Biochemist: The target is a 2Fe-2S ferredoxin-type domain-containing protein from Pseudomonadota.

Its sequence is: MPSVIFIEAGGTHHTVEVAVGQSLMQAALDNSIPGILGDCGGSCACATCHAYLDPEWGQHLPAVTENEQGLLEVVTDPNEDSRLTCQVVMTPELEGLIVRLPRSQG

The starting antibody Fv is: VH: EVQLVQSGAEVKKPGSSVKVSCKASGYTFTKHYMHWVRQAPGQGLEWIGEISPEKGTTKYNQKFKDRATLTVDKSTSTAYMELSSLRSEDTAVYYCARQFTKVSGDILDVWGQGTLVTVSS VL: DIQMTQSPSSVSASVGDRVTITCKASQSIFYFFAWYQQKPGKSPKLLIYKGGSLQSGVPSRFSDSGSGTDFTLTISSLQPEDFATYFCQQTFSYPLTFGGGTKVEIK

Co-folded model of the target and the binder:
Amino acid sequence: MPSVIFIEAGGTHHTVEVAVGQSLMQAALDNSIPGILGDCGGSCACATCHAYLDPEWGQHLPAVTENEQGLLEVVTDPNEDSRLTCQVVMTPELEGLIVRLPRSQG
Amino acid sequence: EVQLVQSGAEVKKPGSSVKVSCKASGYTFTKHYMHWVRQAPGQGLEWIGEISPEKGTTKYNQKFKDRATLTVDKSTSTAYMELSSLRSEDTAVYYCARQFTKVSGDILDVWGQGTLVTVSS
Amino acid sequence: DIQMTQSPSSVSASVGDRVTITCKASQSIFYFFAWYQQKPGKSPKLLIYKGGSLQSGVPSRFSDSGSGTDFTLTISSLQPEDFATYFCQQTFSYPLTFGGGTKVEIK
Repeated sequence: MPSVIFIEAGGTHHTVEVAVGQSLMQAALDNSIPGILGDCGGSCACATCHAYLDPEWGQHLPAVTENEQGLLEVVTDPNEDSRLTCQVVMTPELEGLIVRLPRSQG
Repeated sequence: EVQLVQSGAEVKKPGSSVKVSCKASGYTFTKHYMHWVRQAPGQGLEWIGEISPEKGTTKYNQKFKDRATLTVDKSTSTAYMELSSLRSEDTAVYYCARQFTKVSGDILDVWGQGTLVTVSS
Repeated sequence: DIQMTQSPSSVSASVGDRVTITCKASQSIFYFFAWYQQKPGKSPKLLIYKGGSLQSGVPSRFSDSGSGTDFTLTISSLQPEDFATYFCQQTFSYPLTFGGGTKVEIK
């Protein structure tokens, strides 16, 4: 099963096995990773699943939709690596992906 | 042009306090965390802490937690660092530095010119 | 706290030389690091961030390599304006920490 590394803002990190087809948000919630809330349950209607994804995997990430772009404008501490983790579904190509969490979700 | 302009050099006696200002221009002040870093003469760099100008929230290096106070004034786009109970070991150049927002991590892309604080009896 | 051990503390070199500076983290910091240049009497200047990304305006003769704990800054052909002190920084964990610096001097 492929894995990802969630890194909290302060440097604490977690290696998490993520089933292919599972969203990164759901994997974080299932593993009780602090710093991802998912208030809307992954419907892409809130900004509480924000994280920074390592751009080395950029070509393997799904395209940012217009709805995600709109929400990314209101996340806390956005940067060029910002994504909503509910919109990122695990694939074998994402093995070892580094996912860094913001200082807060709001 | 992005600039951080700091207040002038200070000479202080042991046991006193210093407050260094850092006026930001050329960017949206509230969109970048502000950090403070010091450099003793001939020495490396030491991180003091950070402040969110939007929220006023701070994080300190534990070494300075009881003596350093970081504040901002959003109306003047100015950050402040106050260091109390000064000792001779606090003699250093104090820098403000803006957090880079292009990528994650606390990377410092714009630095003030530095403020020399000399602590001597 | 994560220690950043930088070596050498100084290097004496000539224009055109290849200069290599190393930095070792006391634990894995993945790719969360940066390199800074500081000229005498000046504030530090960001050179490289996040595993090889050059800050705008930094010449391509500057490069880095490494991940995890061992990092290297390379200046492929030293120029007169490169004589300075260089610092690594980890951007992974609080408190933020810097290497002790490497002074690159003219031979």

Numbering each chain sequentially, where is the site?

Structural biologist: It spans target strands bearing Ile5, Ile7, Tyr52, Ile98 and Arg100, and loops bearing Gly10, Asp77, Glu80, Asp81 and Arg103. All structures and outcomes here are computed, not measured.

Biochemist: What about light-chain phenylalanine 30 to serine and phenylalanine 92 to histidine?

Structural biologist: Phe30 covers target Ile5, Ile7, His13 and Ile98; Phe92 contacts Ile7, Gly11 and Arg100. The variant scores far below the start, with no reliable pose, probably because polar replacements suit this greasy patch poorly.

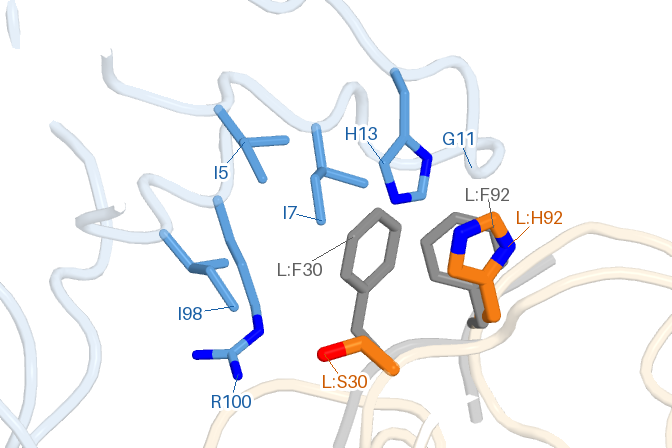
Light-chain phenylalanine 30 to serine and phenylalanine 92 to histidine (old gray, new orange), near target Ile7 and Ile98 (blue). Here and below, any dashes link polar atoms that lie close in one sampled model; the text counts only contacts that most of the models share.

Biochemist: And heavy-chain tyrosine 33 to lysine with aspartate 106 to arginine?

Structural biologist: Tyr33 contacts target Asp77 and Arg103, and Asp106 salt-bridges that arginine. This pair also scores far below the start. Its placement is uncertain, but the added positive charges may repel Arg103.

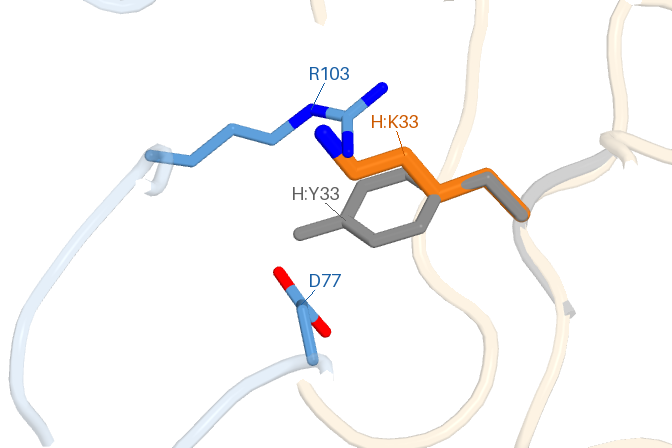
Heavy-chain tyrosine 33 to lysine, overlaid on the earlier pose, with target Asp77 and Arg103.

Biochemist: Heavy-chain aspartate 106 to tyrosine, alone?

Structural biologist: That removes the salt bridge to target Arg103. The variant scores far above the start and becomes the working design. Tyr106 lies against Arg103 and hydrogen-bonds to the target's Ala9 backbone, apparently outweighing both the bridge and two lost light-chain hydrogen bonds.

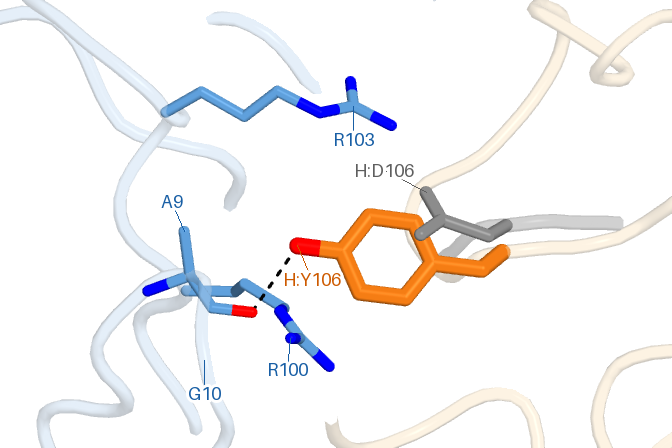
Heavy-chain aspartate 106 to tyrosine, with target Ala9 and Arg103.

Biochemist: How does heavy-chain tyrosine 33 to histidine fare?

Structural biologist: Tyr33 rests against target Arg103. Histidine scores far below the working design. It keeps that contact and adds a hydrogen bond, but light-chain Tyr94 loses its backbone bond to target Gly10, suggesting a shifted fit.

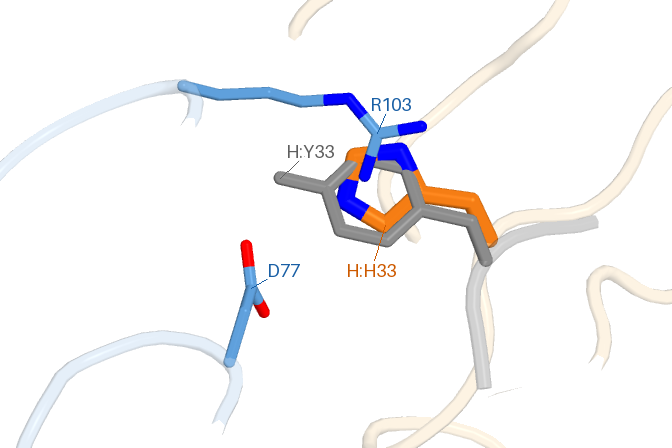
Heavy-chain tyrosine 33 to histidine, with target Asp77 and Arg103.

Biochemist: And heavy-chain tyrosine 33 to aspartate, with lysine 55 to asparagine?

Structural biologist: Tyr33 meets target Arg103, while Lys55 hydrogen-bonds to target Ser104. The variant scores far below the working design and cannot be placed confidently. Losing the tyrosine ring may again contribute.

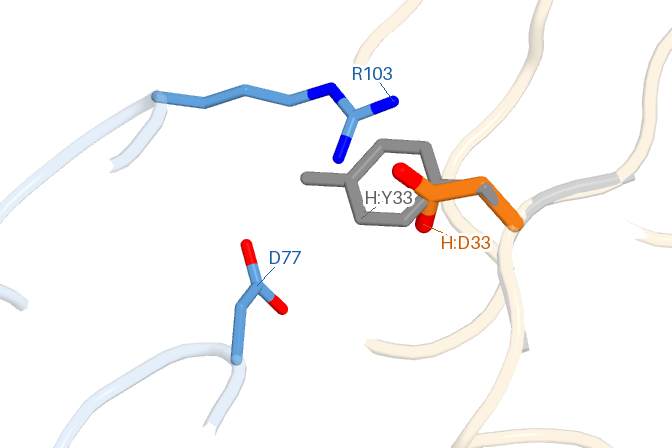
Heavy-chain tyrosine 33 to aspartate, overlaid on the earlier pose, with target Asp77 and Arg103.

Biochemist: Heavy-chain tyrosine 106 to tryptophan, plus light-chain phenylalanine 30 to leucine?

Structural biologist: Tyr106 contacts target Ala9 and Arg103, and Phe30 covers the isoleucine patch. Together the mutations score far below the working design, leaving no dependable pose. Both remain hydrophobic, so shape or the lost hydroxyl may matter.

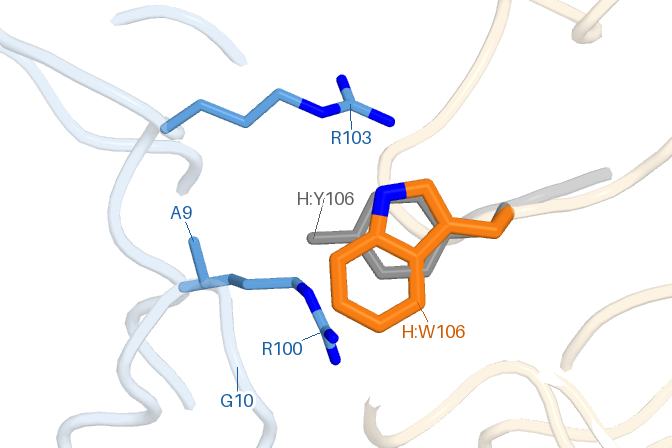
Heavy-chain tyrosine 106 to tryptophan, with target Ala9 and Arg103.

Biochemist: What of heavy-chain lysine 102 to arginine with light-chain phenylalanine 32 to glutamate?

Structural biologist: Lys102 pairs backbones with target Glu80; Phe32 touches target Ile7 and Arg100. This scores far below the working design. The pose is unresolved, though burying a charge beside Ile7 could be costly.

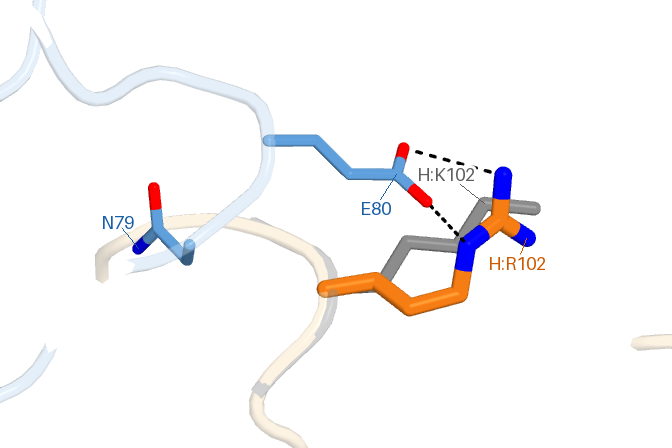
Heavy-chain lysine 102 to arginine, with target Asn79 and Glu80.

Biochemist: Heavy-chain serine 104 to asparagine, with light-chain tyrosine 31 to asparagine?

Structural biologist: Ser104 touches target Tyr52, and Tyr31 lies over target Asp54 and Ile98. The variant scores below the working design. Asn104 also reaches target Arg100, while Asn31 hydrogen-bonds to Asp54 but leaves Ile98, perhaps sacrificing useful hydrophobic cover.

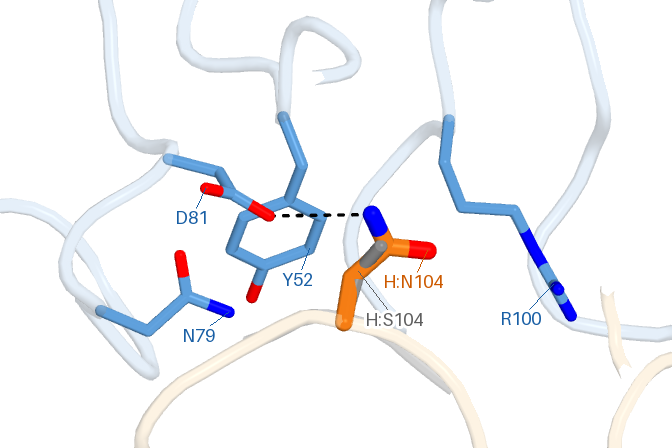
Heavy-chain serine 104 to asparagine, with target Tyr52 and Arg100.

Biochemist: And heavy-chain lysine 102 to serine with light-chain tyrosine 31 to serine?

Structural biologist: Lys102 leans on target Glu80, Tyr31 on target Asp54 and Ile98. The serines score far below the working design, without a trustworthy pose. They may be too short to preserve that packing.

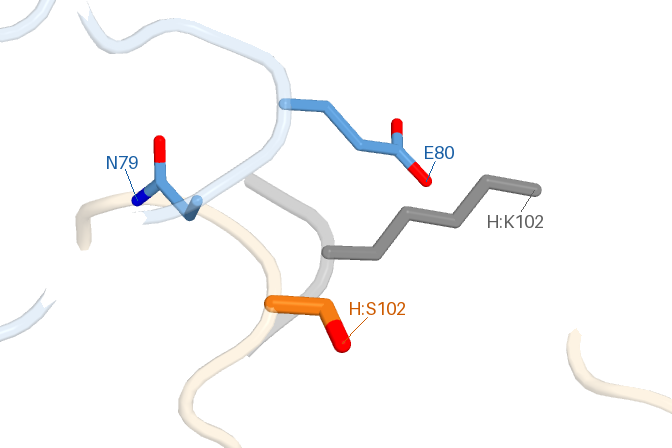
Heavy-chain lysine 102 to serine, with target Asn79 and Glu80.

Biochemist: Suppose heavy-chain serine 104 to asparagine accompanies light-chain lysine 50 to tryptophan?

Structural biologist: Ser104 meets target Tyr52; Lys50 touches target Pro55 and salt-bridges Asp81. That combination scores far below the working design. No clear pose emerges, but tryptophan cannot form the bridge, a plausible cost.

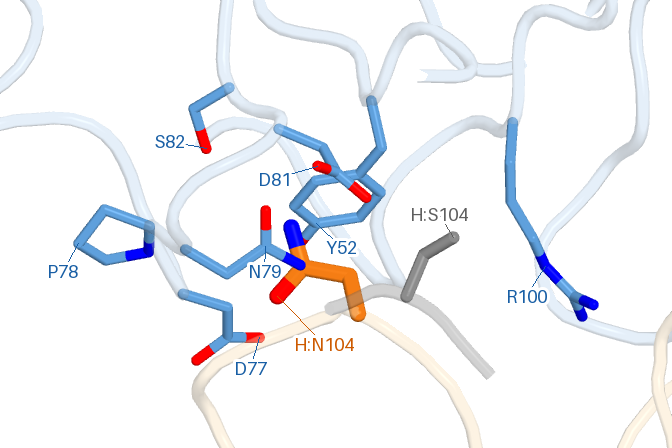
Heavy-chain serine 104 to asparagine, overlaid on the earlier pose, with target Tyr52 and Asp81.

Biochemist: Heavy-chain glutamine 99 to threonine, with light-chain serine 93 to asparagine?

Structural biologist: Gln99 hydrogen-bonds to target Arg103, and Ser93 grazes target Gly10 and Gly11. The variant scores far below the working design, its placement uncertain. Threonine may not reach Arg103, or asparagine may crowd the glycines.

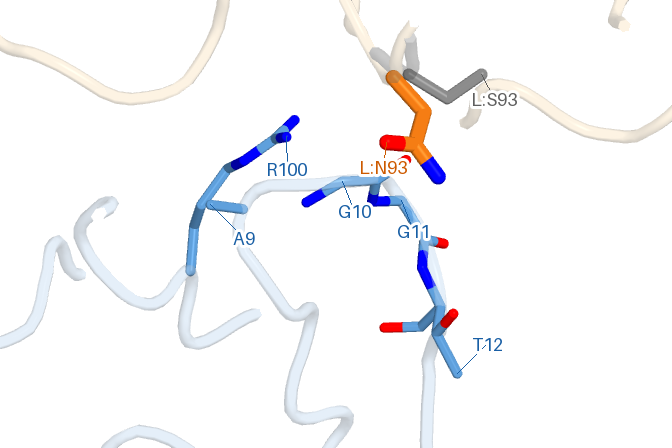
Light-chain serine 93 to asparagine, overlaid on the earlier pose, with target Gly10 and Gly11.

Biochemist: What about light-chain phenylalanine 92 to isoleucine and serine 93 to alanine?

Structural biologist: Phe92 contacts target Ile7, Gly11 and Arg100, while Ser93 skims the glycines. This scores above the working design and replaces it. Ile92 keeps the Ile7 contact and backbone bond to Arg100, and Ala93 still skims the glycines. Heavy-chain Tyr106 gains a hydrogen bond to Arg100, and light-chain Tyr31 and Lys50 bond to target Asp54, so the smaller pair may let the interface settle.

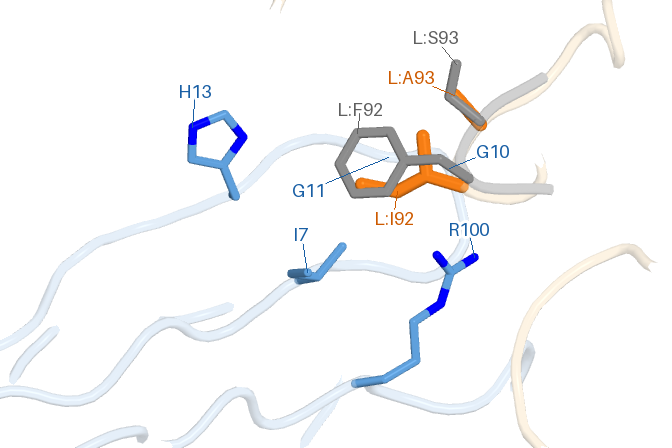
Light-chain phenylalanine 92 to isoleucine and serine 93 to alanine, with target Ile7, Gly11 and Arg100.

Biochemist: Heavy-chain threonine 101 to asparagine, with light-chain isoleucine 92 to valine?

Structural biologist: Thr101 brushes target Asn79; Ile92 contacts target Ile7 and Arg100. The variant scores about level with the working design, which stays. Val92 keeps both contacts and Asn101 only brushes target Pro78 and Asn79, which may explain the tie.

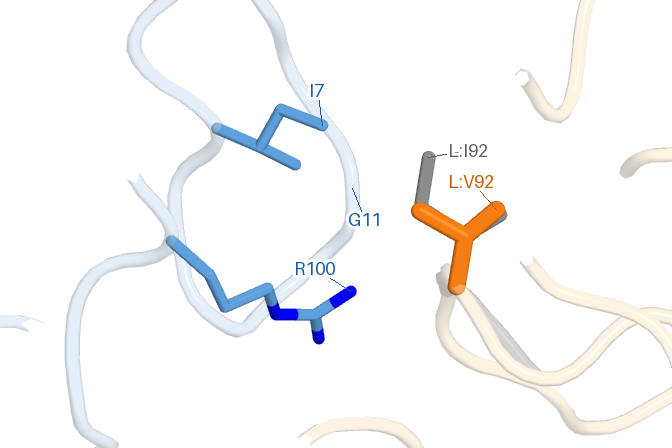
Light-chain isoleucine 92 to valine, with target Ile7 and Arg100.

Biochemist: And light-chain alanine 93 to valine?

Structural biologist: Ala93 makes only glancing contact with target Gly10 and Gly11. Valine scores far below the working design. It presses on Gly11, and light-chain Tyr94 loses its backbone bond to Gly10, suggesting that the branched side chain crowds this turn.

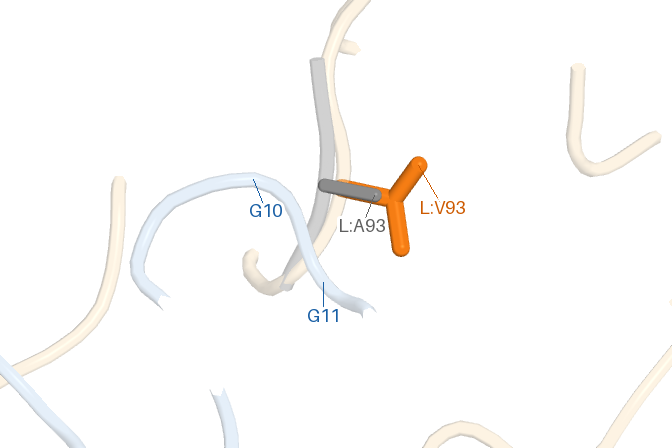
Light-chain alanine 93 to valine, with target Gly10 and Gly11.

Biochemist: Heavy-chain tyrosine 106 to methionine, plus light-chain lysine 50 to valine?

Structural biologist: Tyr106 hydrogen-bonds to target Ala9 and Arg100; Lys50 bridges target Asp54 and Asp81. The pair scores far below the working design and lacks a convincing pose, presumably because neither replacement supplies those polar bonds.

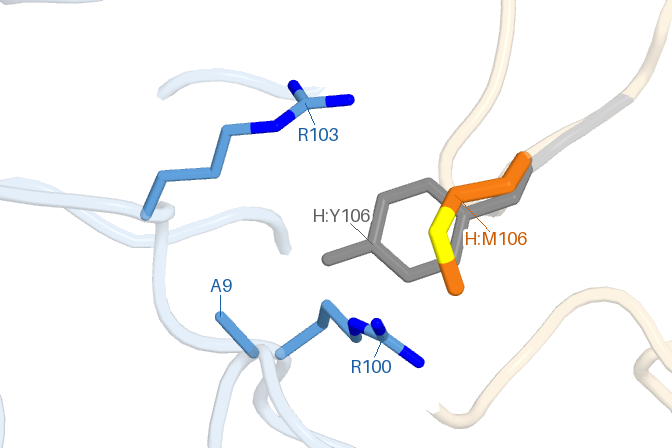
Heavy-chain tyrosine 106 to methionine, overlaid on the earlier pose, with target Ala9, Arg100 and Arg103.

Biochemist: What about heavy-chain glutamine 99 to glutamate and threonine 101 to asparagine?

Structural biologist: Gln99 hydrogen-bonds to target Arg103, and Thr101 grazes target Asn79. The variant scores above the working design, and both mutations are kept. Glu99 salt-bridges Arg103, Asn101 remains peripheral, and heavy-chain Tyr106 adds packing against target Arg100. The charge pair is the likelier cause, though no variant isolates it.

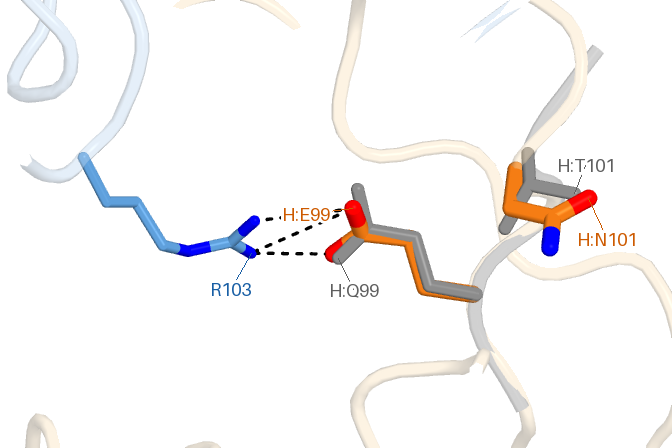
Heavy-chain glutamine 99 to glutamate and threonine 101 to asparagine, with target Arg103.

Biochemist: Which design ranks highest overall?

Structural biologist: That one, carrying heavy-chain Glu99, Asn101 and Tyr106 with light-chain Ile92 and Ala93. It scores far above the start, with a confidently predicted interface.

Its sequence is: VH: EVQLVQSGAEVKKPGSSVKVSCKASGYTFTKHYMHWVRQAPGQGLEWIGEISPEKGTTKYNQKFKDRATLTVDKSTSTAYMELSSLRSEDTAVYYCAREFNKVSGYILDVWGQGTLVTVSS VL: DIQMTQSPSSVSASVGDRVTITCKASQSIFYFFAWYQQKPGKSPKLLIYKGGSLQSGVPSRFSDSGSGTDFTLTISSLQPEDFATYFCQQTIAYPLTFGGGTKVEIK

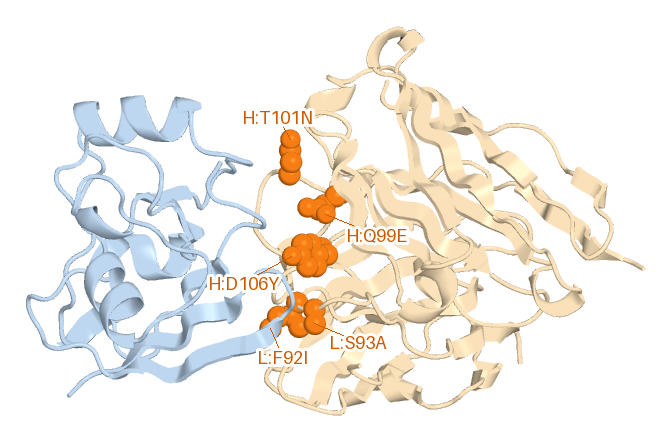
The final complex, target pale blue and binder pale orange, with side chains differing from the start as orange spheres.

Biochemist: So what does this target want from a binder?

Structural biologist: The predictions favor surrounding target Arg103 with rings and acids: heavy-chain Tyr33 and Tyr106, each supported by a single mutation, alongside Glu50 and Glu99. In the light chain, they favor aromatic residues at 30 to 32 and isoleucine or valine at 92 over the target's isoleucine patch, lysine at 50 facing target Asp54 and Asp81, and a small residue at 93 beside the glycines.

They disfavor bulk at light-chain 93 and replacing either of those heavy-chain tyrosines. Less certainly, since the evidence comes from paired mutations, they argue against positive charges near Arg103, polar substitutes over the isoleucines, and giving up light-chain Lys50 or heavy-chain Lys102 beside the target's acidic loops.